The target is a DUF3293 domain-containing protein from Campylobacterales. Its site spans a helix, several strands and nearby loops, and the binder is a nanobody.

Target sequence: MKEIYDNTHFKISHNTEEIDFTIDTLPSYEPFNAPFAILTAWNPNNQPLSLEENTARNKQLFEKLLEYGHPFDEALGYLDDHSEVSYCIYEITFEEAIELAKAEEQYAIFYRSATHVGYYECETGVAITERALEK

Starting nanobody sequence: QWQLVESGGGLVQAGGSLRLSCTASGFTVNRVMMGWYRQTAGNEREWVAFILTFVGPAYADSVKGRFTISRDNAKNTVYLQMNSLKPEDTAVYYCAAVGAQHYKRTGNGIYWGQGTPVTVSS

This is the structural model for those sequences.
């Protein structure tokens, strides 16, 4: 579990650039130098769904994010041949991100706070894997 | 310098069709979430349709089956095809770009066009 998360990449299309990072290669510039979450509605409770079902779930999450009012980007989480369509949500607190992810029945989220970046179990808020951010 | 230029609005009878266009400059439409909002007098802007790279098109319930959003990357343009128009669709329609690049300018990450008015008469 920890090794999978540590090696997972996030790809974000951002203006005219494509940004790709891991927990160890987080960009140090805006918007990634302030709190953000990456989360998805795919594969609730780590149970694989069809692409059609996962697409429908992520469309519903997109609609929620538009109404929620936080700025966000599309993101792609991937490792090897596996990928998961996600959203990168900016200016969101850890509590808000956890509540969103719980509503989507997700096991974990990626979160960057002012001091740490990591993957956190939604039920407990406990870090699965985490890094302290250097000032 | 980001710019969104809408066109295609106007007056149409109920049951008719219009096609709105939004041409972007300063960024590429396939690298941000592009879409349309609309606003009636005295109300907040409401989202209508968005097109995403991974998820595909998304529509508000009130327009599903009647409106179609599409993108022409070569022209850096997004379209909203509006069919079976109803008087309730009367609004100013705004092209919108949603993404982190816009956050500092708009306060909620949405960059707006100037708007194009659509009037659907009964």
């Amino acid at each position: 579990m920890k090794e999978i998360y540590d090696n997972t990449h996030f790809k974000i299309s951002h203006n005219t650039e494509e940004i790709d990072f891991t927990i160890d290669t987080l960009p140090s510039y805006e918007p990634f130098n302030a709190p953000f979450a990456i989360l998805t509605a795919w594969n609730p409770n780590n149970q694989p769904l069809s692409l059609e079902e996962n697409t429908a779930r992520n469309k519903q999450l997109f609609e929620k994010l538009l109404e929620y009012g936080h700025p966000f980007d599309e993101a792609l989480g991937y490792l090897d041949d596996h990928s998961e369509v996600s959203y990168c949500i900016y200016e969101i607190t850890f509590e808000e991100a956890i509540e969103l992810a719980k509503a989507e029945e997700q096991y974990a989220i990626f979160y960057r706070s002012a001091t740490h970046v990591g993957y956190y179990e939604c039920e407990t808020g406990v870090a699965i894997t985490e890094r302290a951010l250097e000032k | 310098q980001w710019q969104l230029v809408e066109s295609g609005g106007g007056l149409v009878q109920a049951g008719g069709s219009l096609r709105l266009s939004c041409t972007a400059s300063g960024f590429t439409v396939n690298r941000v979430m592009m879409g349309w909002y609309r606003q009636t007098a005295g109300n907040e802007r409401e989202w209508v349709a968005f097109i995403l790279t991974f998820v595909g098109p998304a529509y508000a319930d009130s327009v599903k089956g009647r409106f179609t959003i599409s993108r022409d990357n070569a022209k850096n343009t997004v379209y909203l095809q509006m069919n079976s128009l109803k008087p309730e669709d009367t609004a100013v329609y705004y092209c919108a770009a949603v993404g982190a690049q816009h956050y500092k300018r708009t306060g909620n990450g949405i960059y707006w066009g100037q708007g194009t008015p659509v009037t659907v008469s009964s």

On the target, the helix presents Lys59, Phe62 and Leu66, while a strand running from Phe72 to Leu76 mixes hydrophobic residues with the acidic Asp73 and Glu74. Numbering is sequential along each chain rather than following an antibody scheme. Every structure and binding outcome here comes from computation, not experiment. Each trial changes the nanobody and is compared with the parent sequence, the best design up to that point.

Trial 1 makes Met33Glu in CDR1, where methionine lies against target Phe62, Phe72, Asp73 and Glu74. In predicted binding, the variant falls far short of the parent sequence. No reliable pose emerges, but a carboxylate plausibly suits neither the aromatic rings nor the neighboring acids.

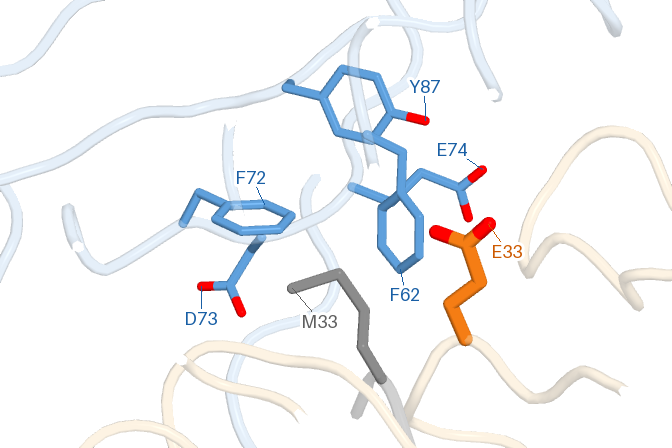
Met33Glu is shown with the old side chain gray, the new one orange, and target Phe62, Phe72, Asp73, Glu74 and Tyr87 blue. Each close-up shows one of several predicted models, with close polar atoms joined by dashes; the discussion ignores those that don't recur across predictions.

Trial 2 replaces the same methionine through Met33Thr. The change is predicted to be neutral for binding and is not kept. Threonine touches target Phe62 and hydrogen-bonds to Glu74, which may offset the packing it gives up.

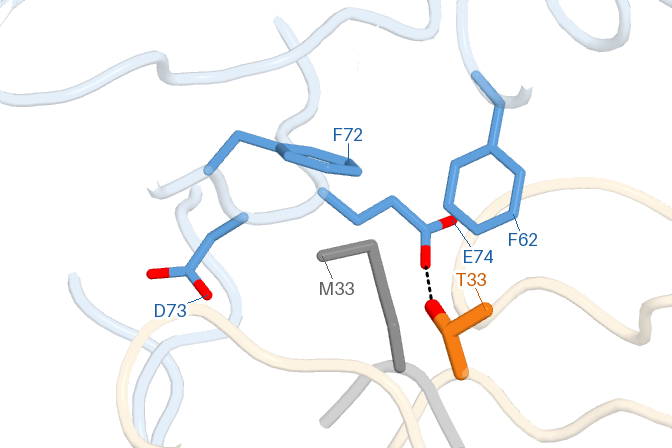
Met33Thr is shown beside target Phe62, Phe72, Asp73 and Glu74.

Trial 3, Met33Tyr, puts a ring among those four target residues. If it goes ahead, the parent sequence is expected to remain much the better binder. The variant has no dependable pose, perhaps because a rigid ring cannot fit where flexible methionine does.

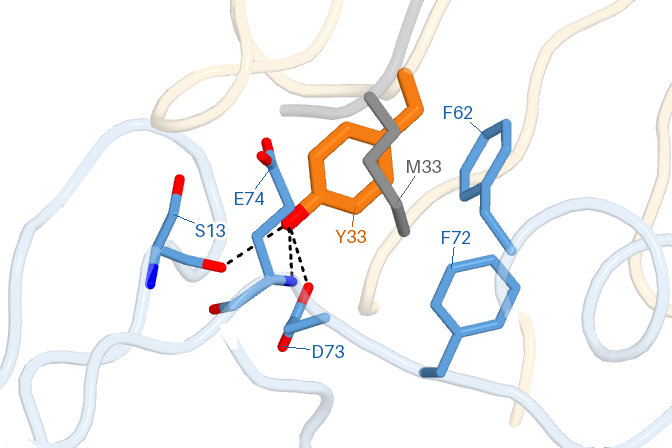
Met33Tyr is shown with target Ser13, Phe62, Phe72, Asp73 and Glu74.

Trial 4 makes Phe50Val in CDR2, removing a ring that rests on target Phe62 and Leu66. The modelled complex appears less stable than that of the parent sequence. Valine only grazes target Phe62, and binder Leu52 loses that contact, suggesting that valine is too short to support the hydrophobic cluster.

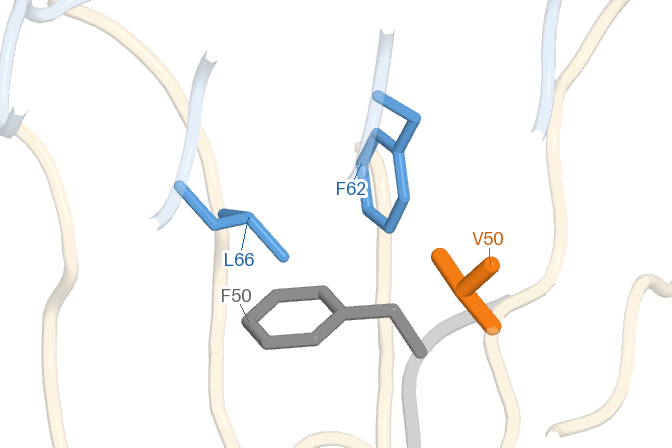
Phe50Val is shown with target Phe62 and Leu66.

Trial 5, Met33Asn, returns to the methionine against target Phe62 and Phe72. Here the change sharply lowers predicted binding. There is no trustworthy pose to inspect, though a polar amide may suit those rings less well than threonine, which offers a methyl group.

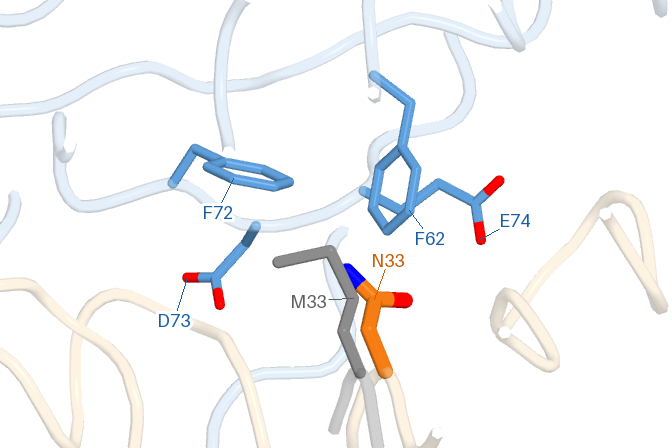
Met33Asn is shown among target Phe62, Phe72, Asp73 and Glu74.

Trial 6 combines Phe54Pro/Gln101Asn. Binder Phe54 in CDR2 covers target Glu74, Ala75, Leu76 and Val85, with a backbone hydrogen bond to Glu74, while binder Gln101 in CDR3 touches target Asn15. The predicted hold on the target loosens greatly, and no pose is convincing. Proline lacks both the aromatic ring and a backbone NH, a plausible cause, although neither change is isolated.

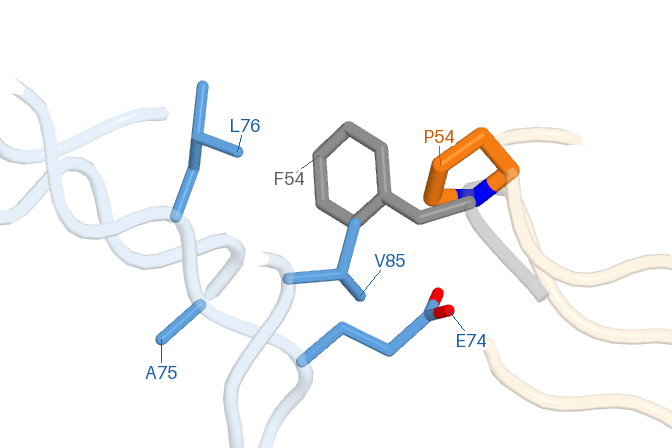
Phe54Pro is shown with target Glu74, Ala75, Leu76 and Val85.

Trial 7 makes Phe50Ile/Gly99Ala, altering the ring on target Phe62 and Leu66 and a CDR3 glycine that skims target Phe72 and Asp73. The variant underperforms the parent sequence in predicted binding. Isoleucine keeps only target Phe62, alanine finds no lasting contact, and binder Met33 loses target Asp73. Either change could be responsible.

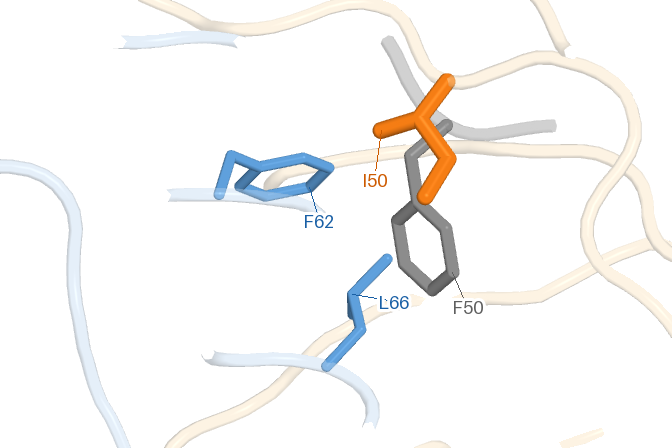
Phe50Ile is shown beside target Phe62 and Leu66.

Trial 8 alters the same two contact points with Phe50Ser/Gly99Tyr. The pair is predicted to be strongly unfavorable for binding. Without a settled pose, lost packing at position 50 and crowding at 99 are only possibilities.

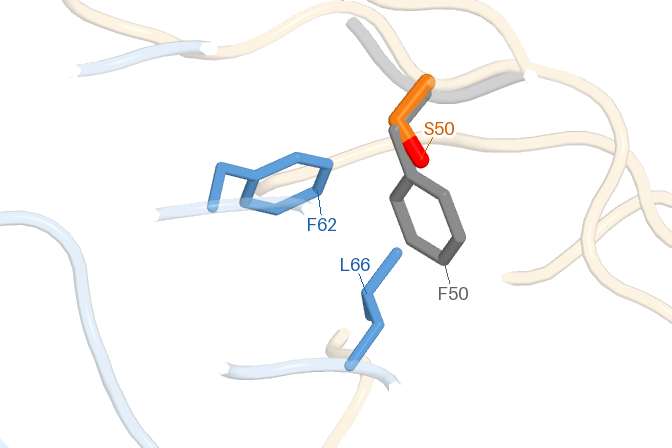
Phe50Ser is shown with target Phe62 and Leu66.

Trial 9 makes Ala58Leu in CDR2, where alanine has no consistent target contact. With this change, the parent sequence is expected to be outperformed by a wide margin. Leucine reaches target Lys59 and Phe62, probably filling space against the helix that a methyl group leaves empty. Ala58Leu joins the parent sequence.

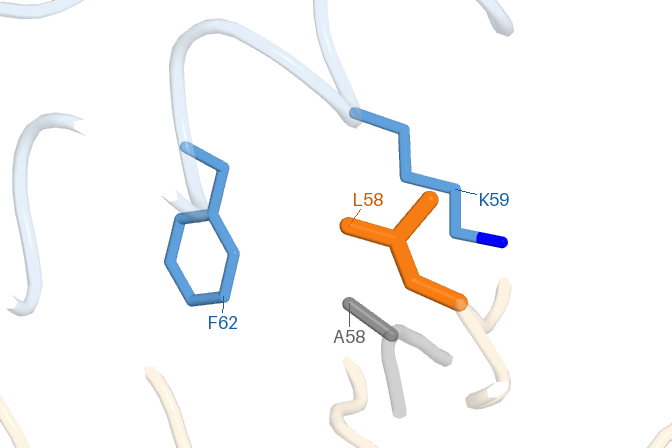
Ala58Leu is shown with target Lys59 and Phe62.

Trial 10, Met33Ala, trims the side chain that spans target Phe62, Phe72, Asp73 and Glu74. The computed complex appears less stable than that of the parent sequence. Alanine retains only target Phe62 and, unlike threonine, has no hydroxyl that might compensate.

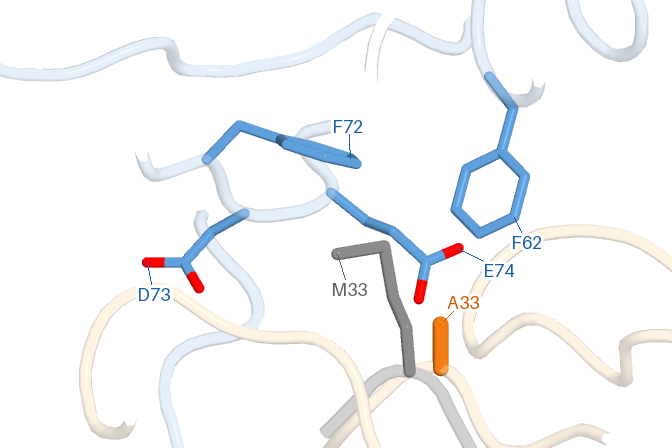
Met33Ala is shown beside target Phe62, Phe72, Asp73 and Glu74.

Trial 11, Met33Lys, brings a positive charge into the methionine's aromatic and acidic surroundings. Here predicted binding drops steeply. Lysine touches target Phe72 and forms a salt bridge with Asp73, but loses Phe62 and Glu74. The bridge probably cannot repay the lost packing and the cost of partly burying a charge.

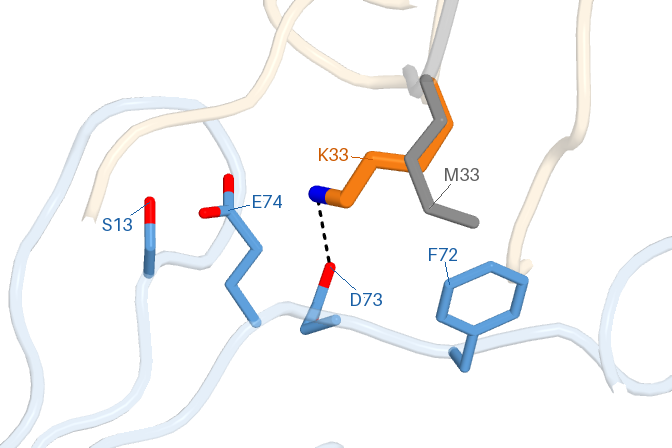
Met33Lys is shown with target Ser13, Phe72, Asp73 and Glu74, with the old binder overlaid on the new pose.

Trial 12 makes His102Phe in CDR3, at a residue without a persistent target contact. The binder's predicted hold tightens. Phenylalanine makes no steady contact either, but binder Ala100 gains packing on target Pro71 and a backbone-to-backbone hydrogen bond with Phe72, and binder Lys104 gains a salt bridge to target Glu30. The effect may be indirect, through the shape of the loop. His102Phe is carried forward.

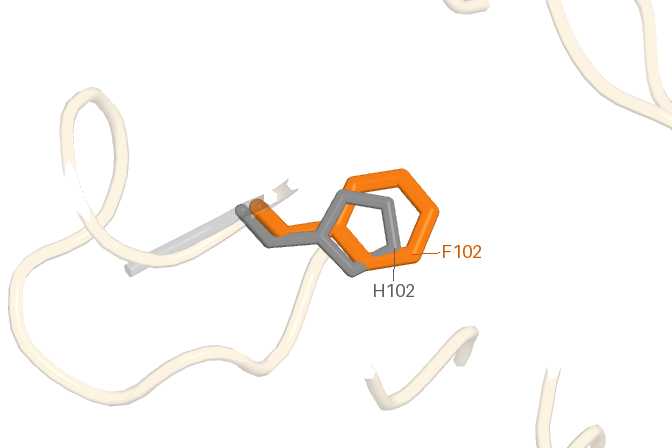
His102Phe is shown with no target residue near enough to draw.

Trial 13, Leu52Val, shortens a CDR2 side chain lying against target Phe62 and Glu74. The variant's predicted binding falls far below that of the parent sequence. Valine keeps both contacts, so these do not explain the result. Binder Thr53 loses target Ser13, and binder Asp61 loses its salt bridge to target Lys59, which may reflect a shifted loop.

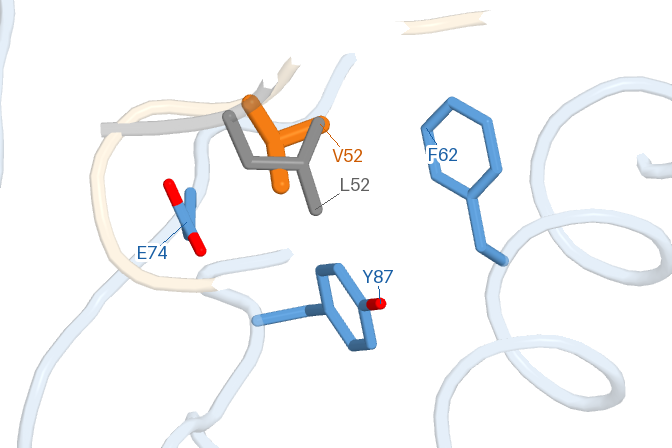
Leu52Val is shown with target Phe62, Glu74 and Tyr87.

Trial 14 makes Phe50Ser alone, where the ring now touches just target Phe62. The change is computed to be unfavorable for binding. Serine still touches that residue, and binder Tyr37 and Trp47 gain contacts on the target helix, but Trp47 loses its hydrogen bond to target Glu63. A small polar group is probably a poor substitute for the ring's broad surface.

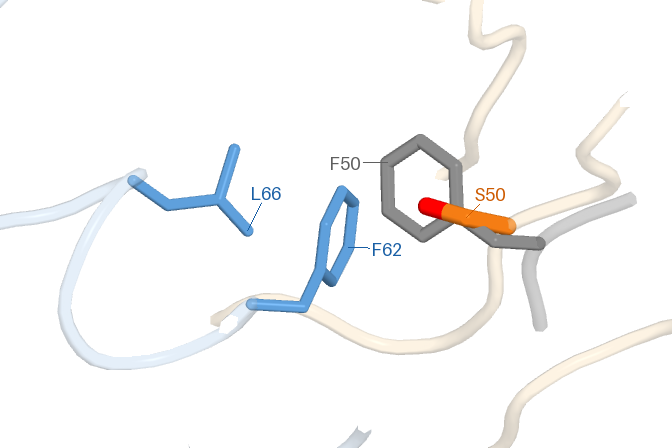
Phe50Ser is shown beside target Phe62 and Leu66.

Trial 15, Gln101Glu, puts a charge on the CDR3 residue touching target Asn15. If it goes ahead, the parent sequence is expected to be roughly matched as a binder. Glutamate keeps the contact and hydrogen-bonds to that residue's backbone, perhaps merely replacing a bond to water. Glutamine stays.

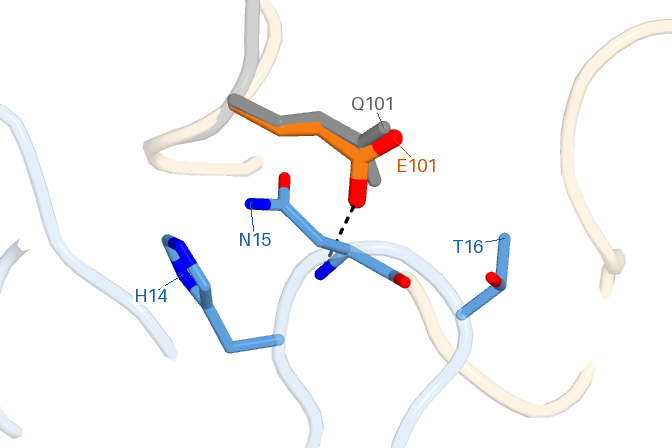
Gln101Glu is shown with target His14, Asn15 and Thr16.

Trial 16 makes Phe54Tyr/Val55Gly in CDR2. The phenylalanine now contacts target Lys11, Ile12, Glu74, Ala75 and Leu76, and the valine touches target Val85. Carrying both changes, the modelled complex appears more stable than that of the parent sequence. Tyrosine keeps most of the ring's packing, reaches target Val85 and hydrogen-bonds to target Ser13 and Glu18. Both positions retain backbone hydrogen bonds to target Glu74. The new hydroxyl may help, as may glycine's flexibility, but their contributions cannot be separated. Both changes are kept.

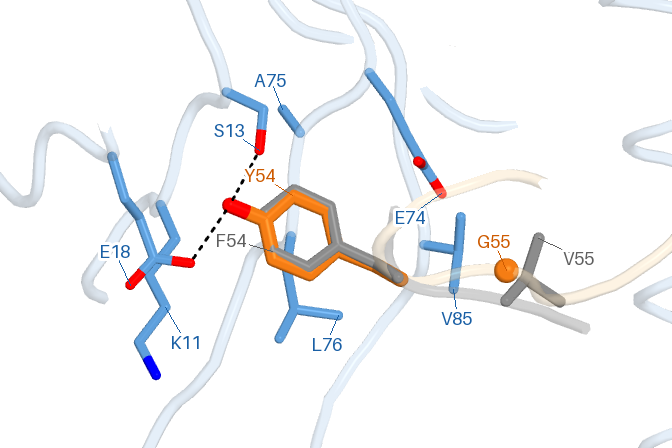
Phe54Tyr/Val55Gly is shown with target Lys11, Ser13, Glu18, Glu74, Ala75, Leu76 and Val85.

Trial 17, Met33Trp, enlarges the side chain against target Phe62, Phe72, Asp73 and Glu74. Here the change greatly lowers predicted binding. Tryptophan keeps those contacts and adds target Tyr87, while binder Val98 loses target Phe72. Its bulk probably disturbs neighboring packing, so touching more of the target need not mean fitting it better.

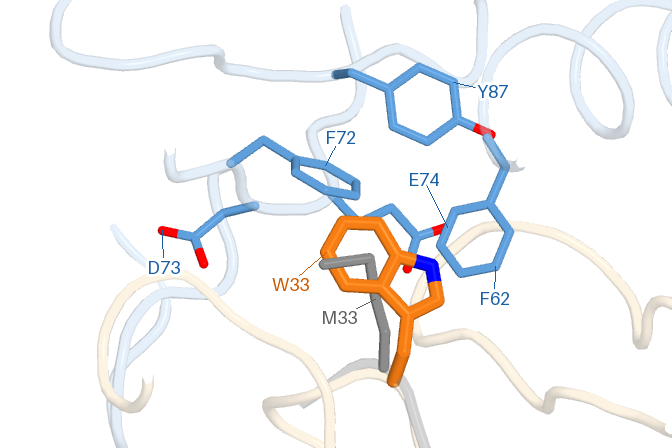
Met33Trp is shown among target Phe62, Phe72, Asp73, Glu74 and Tyr87.

Trial 18 makes Gly99Ser, where glycine lightly brushes target Phe72 and Asp73. The predicted hold on the target is essentially unchanged. Serine hydrogen-bonds to target Asp73, a gain possibly cancelled by the cost of displacing water. Glycine stays.

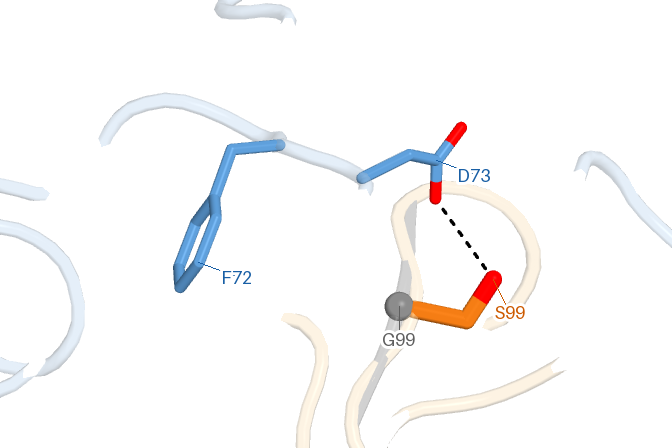
Gly99Ser is shown with target Phe72 and Asp73.

The best design overall carries Phe54Tyr/Val55Gly/Ala58Leu/His102Phe. It is predicted to bind far better than the starting nanobody, and its interface is modelled with confidence.

Final nanobody sequence: QWQLVESGGGLVQAGGSLRLSCTASGFTVNRVMMGWYRQTAGNEREWVAFILTYGGPLYADSVKGRFTISRDNAKNTVYLQMNSLKPEDTAVYYCAAVGAQFYKRTGNGIYWGQGTPVTVSS

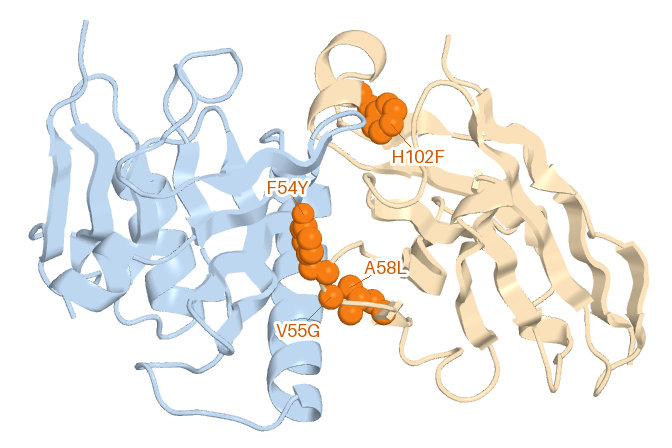
The whole final complex is shown with the target pale blue, the binder pale orange and the side chains that differ from the start as orange spheres.

The predictions favor a binder that surrounds target Phe62 and its neighbors with well-fitted hydrophobic side chains: methionine at 33, phenylalanine at 50, and leucines at 52 and 58. Along the strands, they favor binder Tyr54 paired with Gly55, placing a hydroxyl by target Ser13 and Glu18 while the CDR2 backbone bonds to target Glu74. In CDR3 they favor Phe102, apparently for helping binder Ala100 settle against target Pro71 and Phe72.

They disfavor charge, large rings, asparagine and alanine at binder position 33, where threonine is the only tested substitute that keeps pace. They also disfavor smaller side chains at 50 and 52, while proline at 54 and tyrosine at 99 remain suspect from paired changes only. An extra hydrogen bond from position 99 or 101 brings no clear predicted gain, and a salt bridge from position 33 does not make up for the loss of methionine's fit.